Designing a minibinder for a winged helix-turn-helix transcriptional regulator

The target was a winged helix-turn-helix transcriptional regulator from Aliiroseovarius, possibly a single domain of it: MNKPTPVHPELRDQAHQTRTTSAGWMLQRLACMTETQMQTRLKVHGLKMDHFIVLMALTEKEGASQTEIGEGLRLAGYTVSRALDALEKQGLVERKQDAQSRRTHRVFLTDDGRALMPSIFGIIGDLNKDLLDQLPAEDQQEFLRLLTVLTQAVGSGCG

The starting binder, our first parent sequence, was: MLEYARKEARYYLEVGRPRGFKVFFRAFMRVNGLESPEDLEKLKKLETAEEIYAFFEEFMEKHFG

Structure prediction before any mutation:
């Protein structure tokens, strides 16, 4: 017997076909790659994905409360709290008591936090370039257009 | 990690942003378990991206060859 007979050739062929023609499967694999690359580059700055996500949210809306950050990002309160504690310990964010509610703390970037954000944007830009460089320039624009259509259609379903 | 750290240092030298460079460099020291009071004090006193970059290269040579 020169080679083993597959136990379930019909299932093997269907699994292969499903994997190679599934947009959802391919998107998951690209997401895994990009997340791994992001984590590696963030680690150079002593940052994790949750820290990155919170920093981006604050850059878009400084002065948000911890609750507002959690609701906007669809993150559990303890996840946001741990991220803010780590960022505050690193001197990148600070909490200030709200002028109209003593129980509410608003979160702001520090000068060091603001100084870091260009590096964070650069990481995102480099990762996008690394991902898209395998496509001709005209396909890159079309790919981004199609991704925009799909992400707008599903809204904020992840989270 | 070292390749991305060198890229980041070159970025800060190119754009001339010493505050951001110091934030990056302190974090890099900490992530690698190489943070020391002597190096932190030296870094604190530097004022230009060029000075910080020269120190970063010394640090890389000393600790990573």

Every structure and binding effect here came from computation, not measurement.

1. We began with phenylalanine in place of binder Ala5, leucine in place of Lys7 and tyrosine in place of Phe28. Against the parent sequence, this candidate was predicted to be far worse, with no reliable bound structure. Lys7 had formed a salt bridge with target Asp126, which leucine cannot do. Ala5 and Phe28 had grazed target Val44, so larger side chains may also have crowded it.

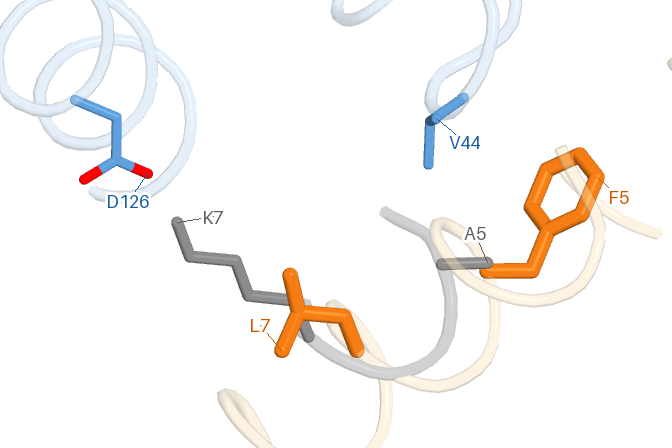
Phenylalanine at binder position 5 and leucine at 7 near target Val44 and Asp126, with old side chains gray, new ones orange and target residues blue. Only one of the repeated predictions is pictured each time, with dashes for its possible hydrogen bonds; the discussion ignores those that don't recur across predictions.

2. With serine in place of Met1, phenylalanine in place of Tyr4 and methionine in place of Arg17, the binder's predicted hold was weaker. Phe4 kept tyrosine's packing on target Thr40 and Arg41, and Met17 settled against target Pro118. But little Ser1 only brushed target Val44, where methionine had covered both Lys43 and Val44.

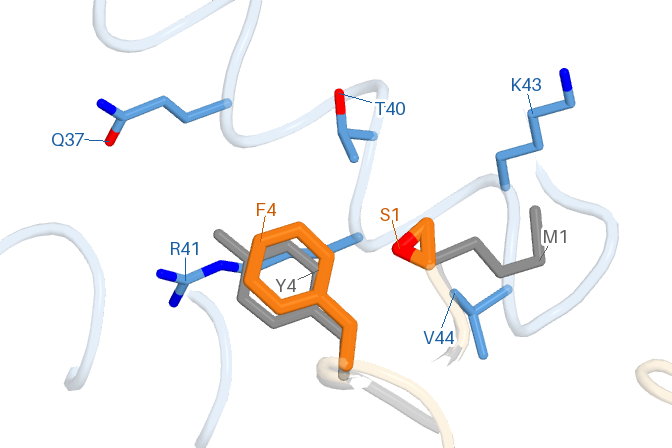
Phenylalanine at binder position 4 and serine at 1, with target Thr40, Arg41, Lys43 and Val44.

3. After valine in place of Arg17 and aspartate in place of Phe24, predicted binding fell sharply, and no trustworthy complex emerged. Arg17 had scarcely reached the target, whereas Phe24 had rested on target Val44 and His45. Burying a charge where that ring had been was probably costly, though the two edits were not separated.

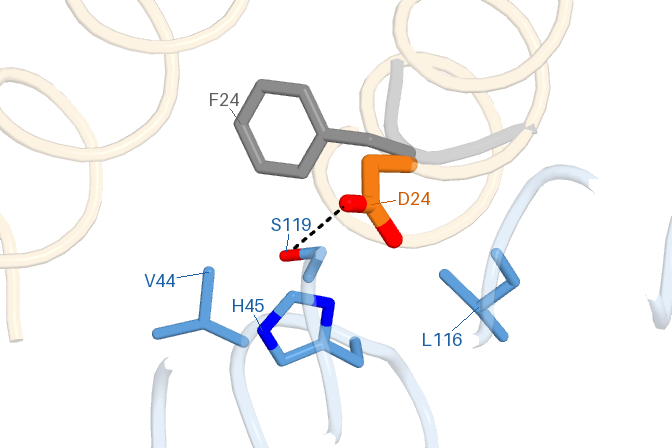
Aspartate at binder position 24, with target Val44, His45, Leu116 and Ser119.

4. Between the parent sequence and a candidate with serine in place of Met1, methionine in place of Arg17 and leucine in place of Glu35, the better predicted binder was the parent. Ser1 again gave up the packing on target Lys43 and Val44, while Met17 and Leu35 made no lasting contact. That cast suspicion on serine, but both candidates containing it also carried Met17.

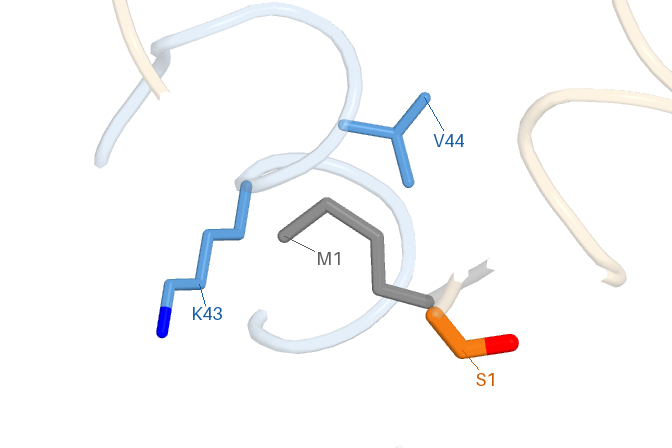
Serine at binder position 1 beside target Lys43 and Val44.

5. Next came isoleucine in place of Tyr4 and asparagine in place of both Gly16 and Arg17. This was predicted to be about equivalent to the parent sequence. Ile4 traded target Thr40 for Val44 while keeping Arg41, Asn17 hydrogen-bonded to the backbone of target Ala115, and Asn16 stayed clear. Position 4 apparently did not need a ring.

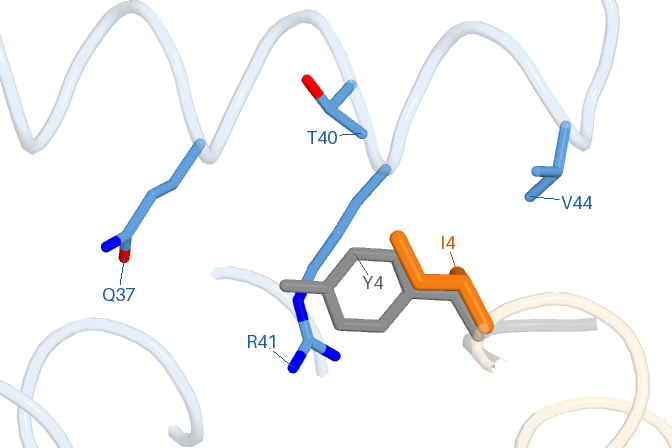
Isoleucine at binder position 4, with target Thr40, Arg41 and Val44.

6. With leucine in place of both Pro18 and Ala27, the modelled hold was stronger. Alanine had packed only on target His45; Leu27 also reached Gln90 and Leu92, plausibly filling spare room. Nearby, binder Arg26 gained a hydrogen bond to the backbone of target Gln90, and binder Val31 met target Gly46. Leu18 made no steady contact, though replacing proline may have steadied the second helix. This candidate became the parent sequence.

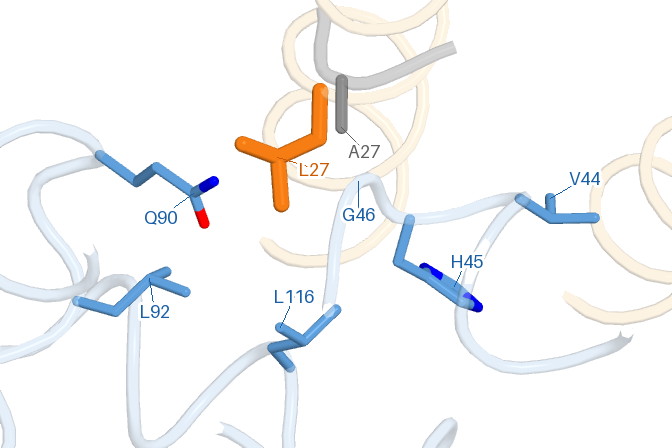
Leucine at binder position 27 among target His45, Gln90 and Leu92.

7. After leucine in place of Tyr11, isoleucine in place of Arg17 and tyrosine in place of Arg26, expected binding dropped steeply, with no dependable placement on the target. Arg26 had supplied that backbone bond and a salt bridge to target Asp112, and tyrosine lacks the charge. The other edits, both near target Pro118, may have contributed.

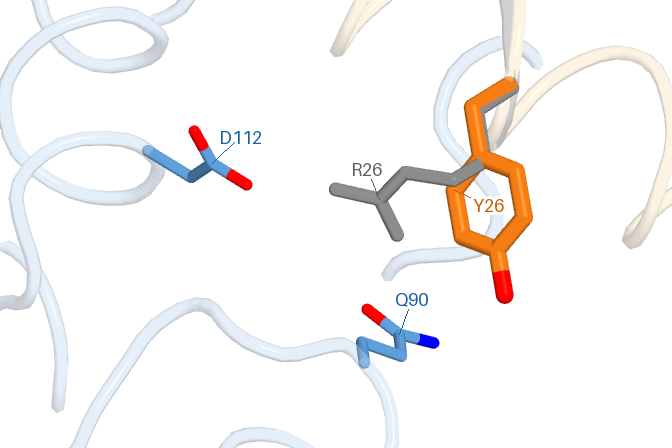
Tyrosine at binder position 26, laid onto the parent's pose, with target Gln90 and Asp112.

8. Between the parent sequence and a candidate with histidine in place of Met1, aspartate in place of Glu8 and asparagine in place of Arg26, the predictions favored the parent by far. His1 only skimmed target Val44. The shorter Asp8 bonded to target Arg41 and His45 but let go of Ser119. Asn26 lost arginine's links to target Gln90 and Asp112, and binder Leu27 slipped off target Leu92. Again, a long, positive side chain at 26 looked valuable.

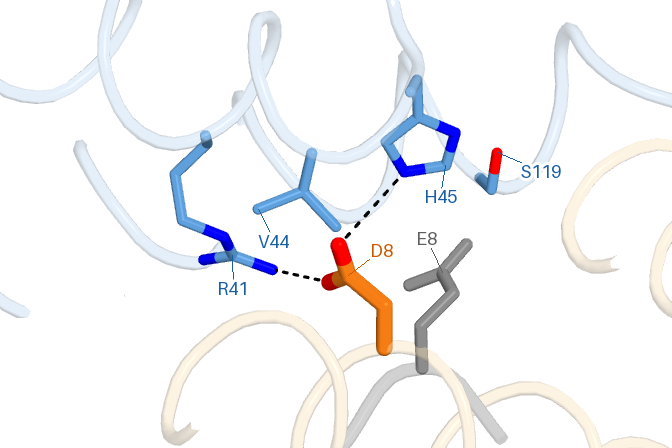
Aspartate at binder position 8, with target Arg41, His45 and Ser119.

9. Isoleucine in place of Phe28, with serine in place of Arg30, was predicted to be far worse than the parent sequence and gave no convincing complex. Phe28 had only brushed target Val44, and Arg30 target Lys89 and Gln90, so the contacts did not explain this. Perhaps Phe28 supported the binder's own fold.

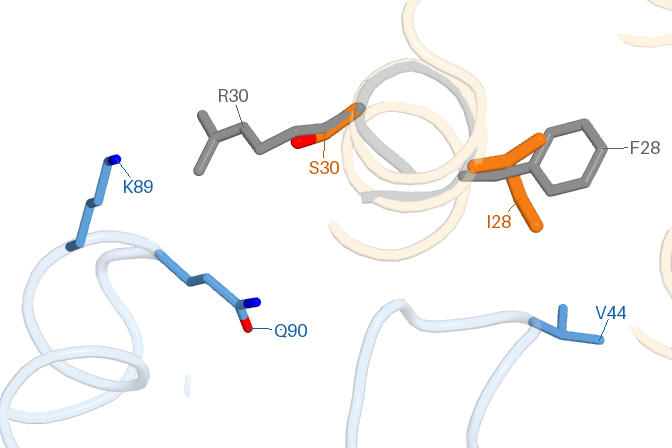
Serine at binder position 30 and isoleucine at 28, laid onto the parent's pose, with target Val44, Lys89 and Gln90.

10. With glutamine in place of Glu8 and tyrosine in place of Leu27, the predicted hold was much weaker and the binding geometry uncertain. Glu8 had lain against target His45 and hydrogen-bonded to Ser119; glutamine kept its length but removed its charge. Tyrosine may also have been too bulky for the space leucine filled.

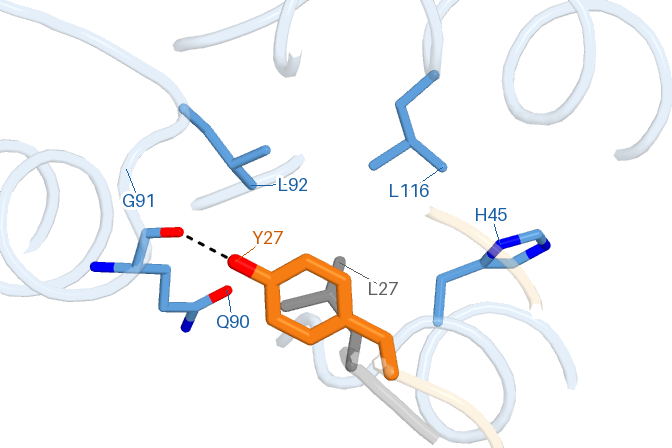
Tyrosine at binder position 27 among target His45, Gln90 and Leu92.

11. After threonine in place of Arg19, phenylalanine in place of Val23 and isoleucine in place of Val31, computed binding was greatly reduced, with no credible bound arrangement. Arg19 had lain along target Asp111 and Ala115 and paired with Asp112, a salt bridge threonine cannot make. Val23 had fitted against target Asp112 and Leu116, and Val31 against Gly46, so enlarging them may have pushed the helix away.

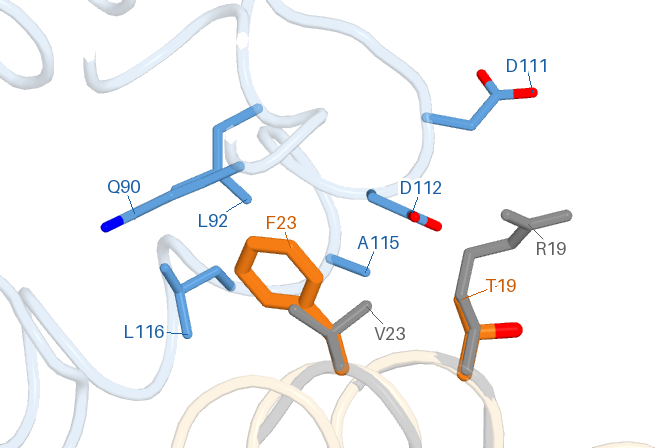
Phenylalanine at binder position 23 and threonine at 19, laid onto the parent's pose, with target Asp111, Asp112, Ala115 and Leu116.

12. Between the parent sequence and a candidate with leucine in place of Tyr4, arginine in place of Tyr11 and asparagine in place of Arg17, the better predicted binder was the candidate. Tyr11 had hardly met the target, but Arg11 packed on target Gly122 and formed a salt bridge with Asp126. Asn17 exchanged packing on target Pro118 for the Ala115 backbone bond, while Leu4 touched target Thr40 and Arg41 more lightly than tyrosine had. Asn17 had appeared in candidate 5 without a net gain, making Arg11 the likeliest, though unproven, contributor. All three edits entered the parent sequence.

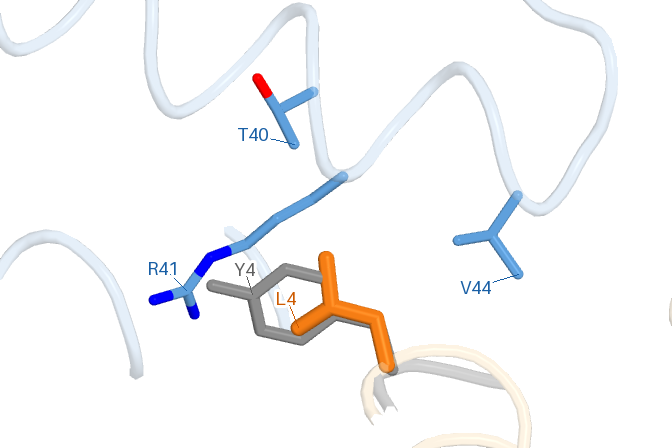
Leucine at binder position 4, with target Thr40, Arg41 and Val44.

13. Aspartate in place of Asn17, tyrosine in place of Phe24 and leucine in place of Arg30 together were predicted to be worse than the parent sequence. Tyr24 kept the packing on target Val44 and His45, and Leu30 leaned on target Gln90. Asp17, however, lost the Ala115 backbone bond, plausibly because aspartate lacks asparagine's donor group. The first helix also changed partners, with binder Lys7 losing its salt bridge to target Asp126.

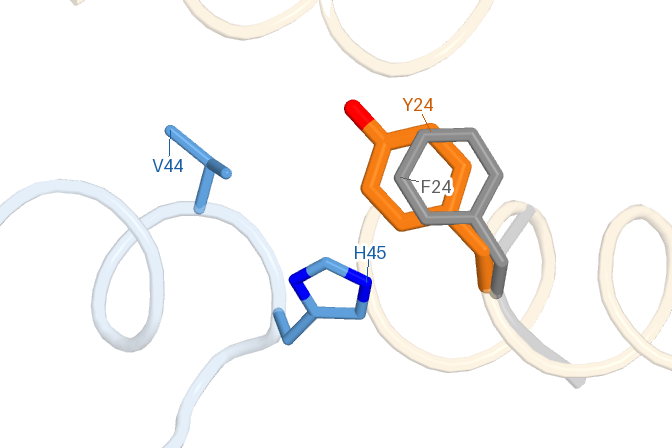
Tyrosine at binder position 24 beside target Val44 and His45.

14. With aspartate in place of Gly33 and valine in place of Ile52, the modelled hold was essentially unchanged. Neither position, in a loop and the fourth helix respectively, made steady contact with the target before or after.

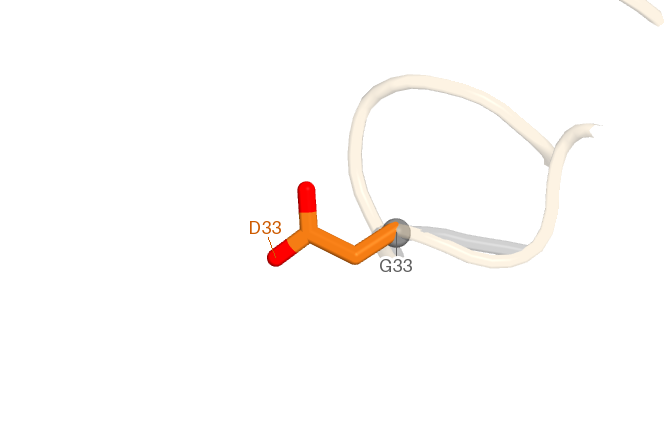
Aspartate at binder position 33, with no target residue close enough to draw.

15. After aspartate in place of Gly33 and arginine in place of binder Lys45, predicted binding stayed about the same. The lysine edit preserved a charge on the third helix, away from the interface. The parent sequence was kept.

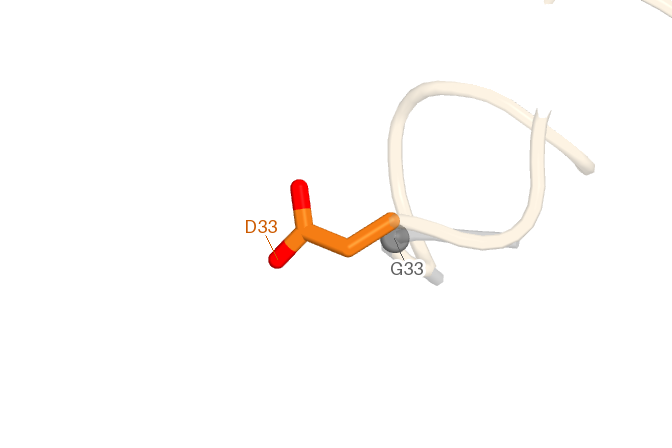
Aspartate at binder position 33, again with no target residue within drawing range.

16. Between the parent sequence and a candidate with serine in place of Ala5 and proline in place of Glu8, the parent was predicted to bind far better. Ser5 grazed target Val44 much as alanine had. Pro8 still packed on target His45 but lost the hydrogen bond to Ser119, and proline probably disturbed the first helix too.

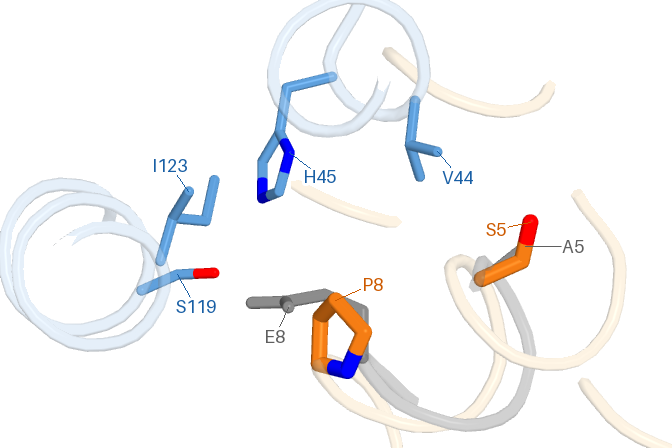
Proline at binder position 8 and serine at 5, with target Val44, His45 and Ser119.

17. Histidine in place of Glu8, phenylalanine in place of Gly20 and asparagine in place of Val23 were together predicted to be far worse, leaving no reliable docked structure. Gly20 had sat near target Ala115, perhaps with no room for a ring. Asn23 put a polar group where valine had met target Leu116, and histidine removed the acid beside target His45.

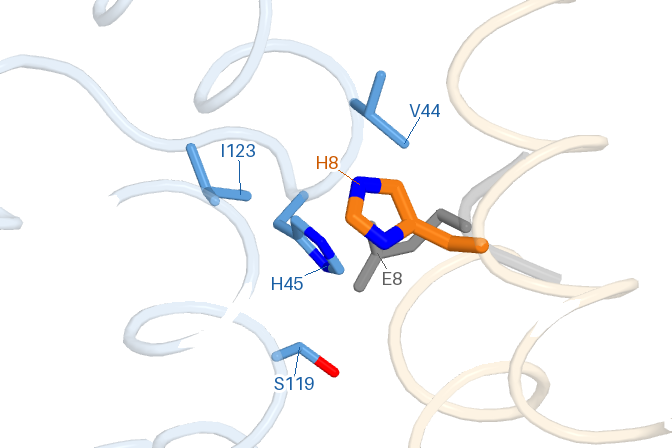
Histidine at binder position 8, with target Val44, His45, Ser119 and Ile123.

18. With alanine in place of both Leu2 and Tyr12, and leucine in place of Val15, the predicted hold was stronger. Leu15 packed on target Pro118, which valine had not reached, and position 2 remained out of contact. Ala12 gave up tyrosine's packing and hydrogen bond at target Ser119, while binder Glu8 moved its hydrogen bond from Ser119 to target His45. The new hydrophobic contact may have outweighed those losses. These edits were carried forward.

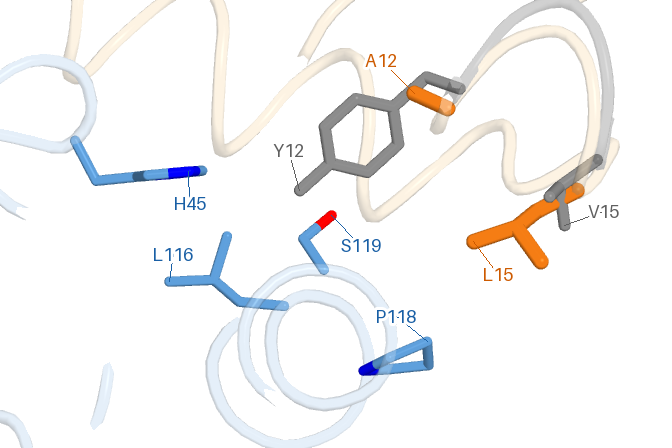
Alanine at binder position 12 and leucine at 15, with target His45, Pro118 and Ser119.

The best design combined the edits of candidates 6, 12 and 18. It had a confidently modelled interface and was predicted to bind far better than the starting binder: MAELARKEARRALELGNLRGFKVFFRLFMRVNGLESPEDLEKLKKLETAEEIYAFFEEFMEKHFG

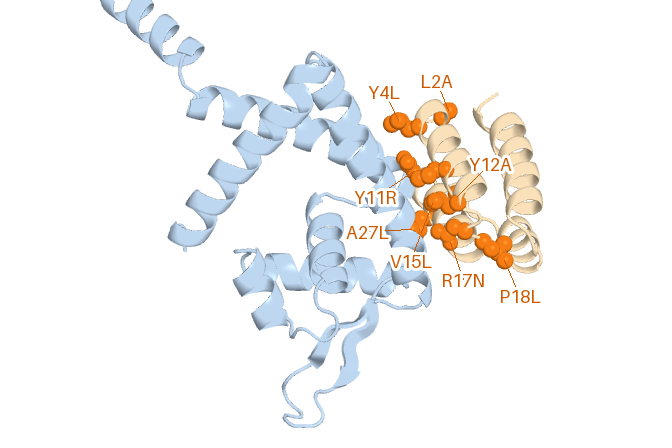
The final complex, with the target pale blue, the binder pale orange and side chains that differ from the start as orange spheres.

So what did this target want? Since edits came in groups, each preference is an inference. The predictions favored hydrophobic cover for target Val44 and His45 from binder Met1, Phe24, Leu27 and Phe28, with Leu4 beside target Thr40 and Arg41 and Leu15 on target Pro118. They favored compact residues where the fit looked close: binder Gly20, Val23 and Val31.

Around that packing, they favored positive charges facing the target's acids, with binder Arg19 and Arg26 at Asp112, and Lys7 and Arg11 at Asp126. They also favored asparagine at binder position 17 for the target's Ala115 backbone, and glutamate at 8 beside target His45; every candidate replacing that glutamate was predicted to be far worse. Hydrogen bonds to target Ser119 appeared dispensable. The predictions argued against removing the salt bridges, putting a charge at binder position 24, forcing rings into positions 20, 23 or 27, and placing proline within the first helix.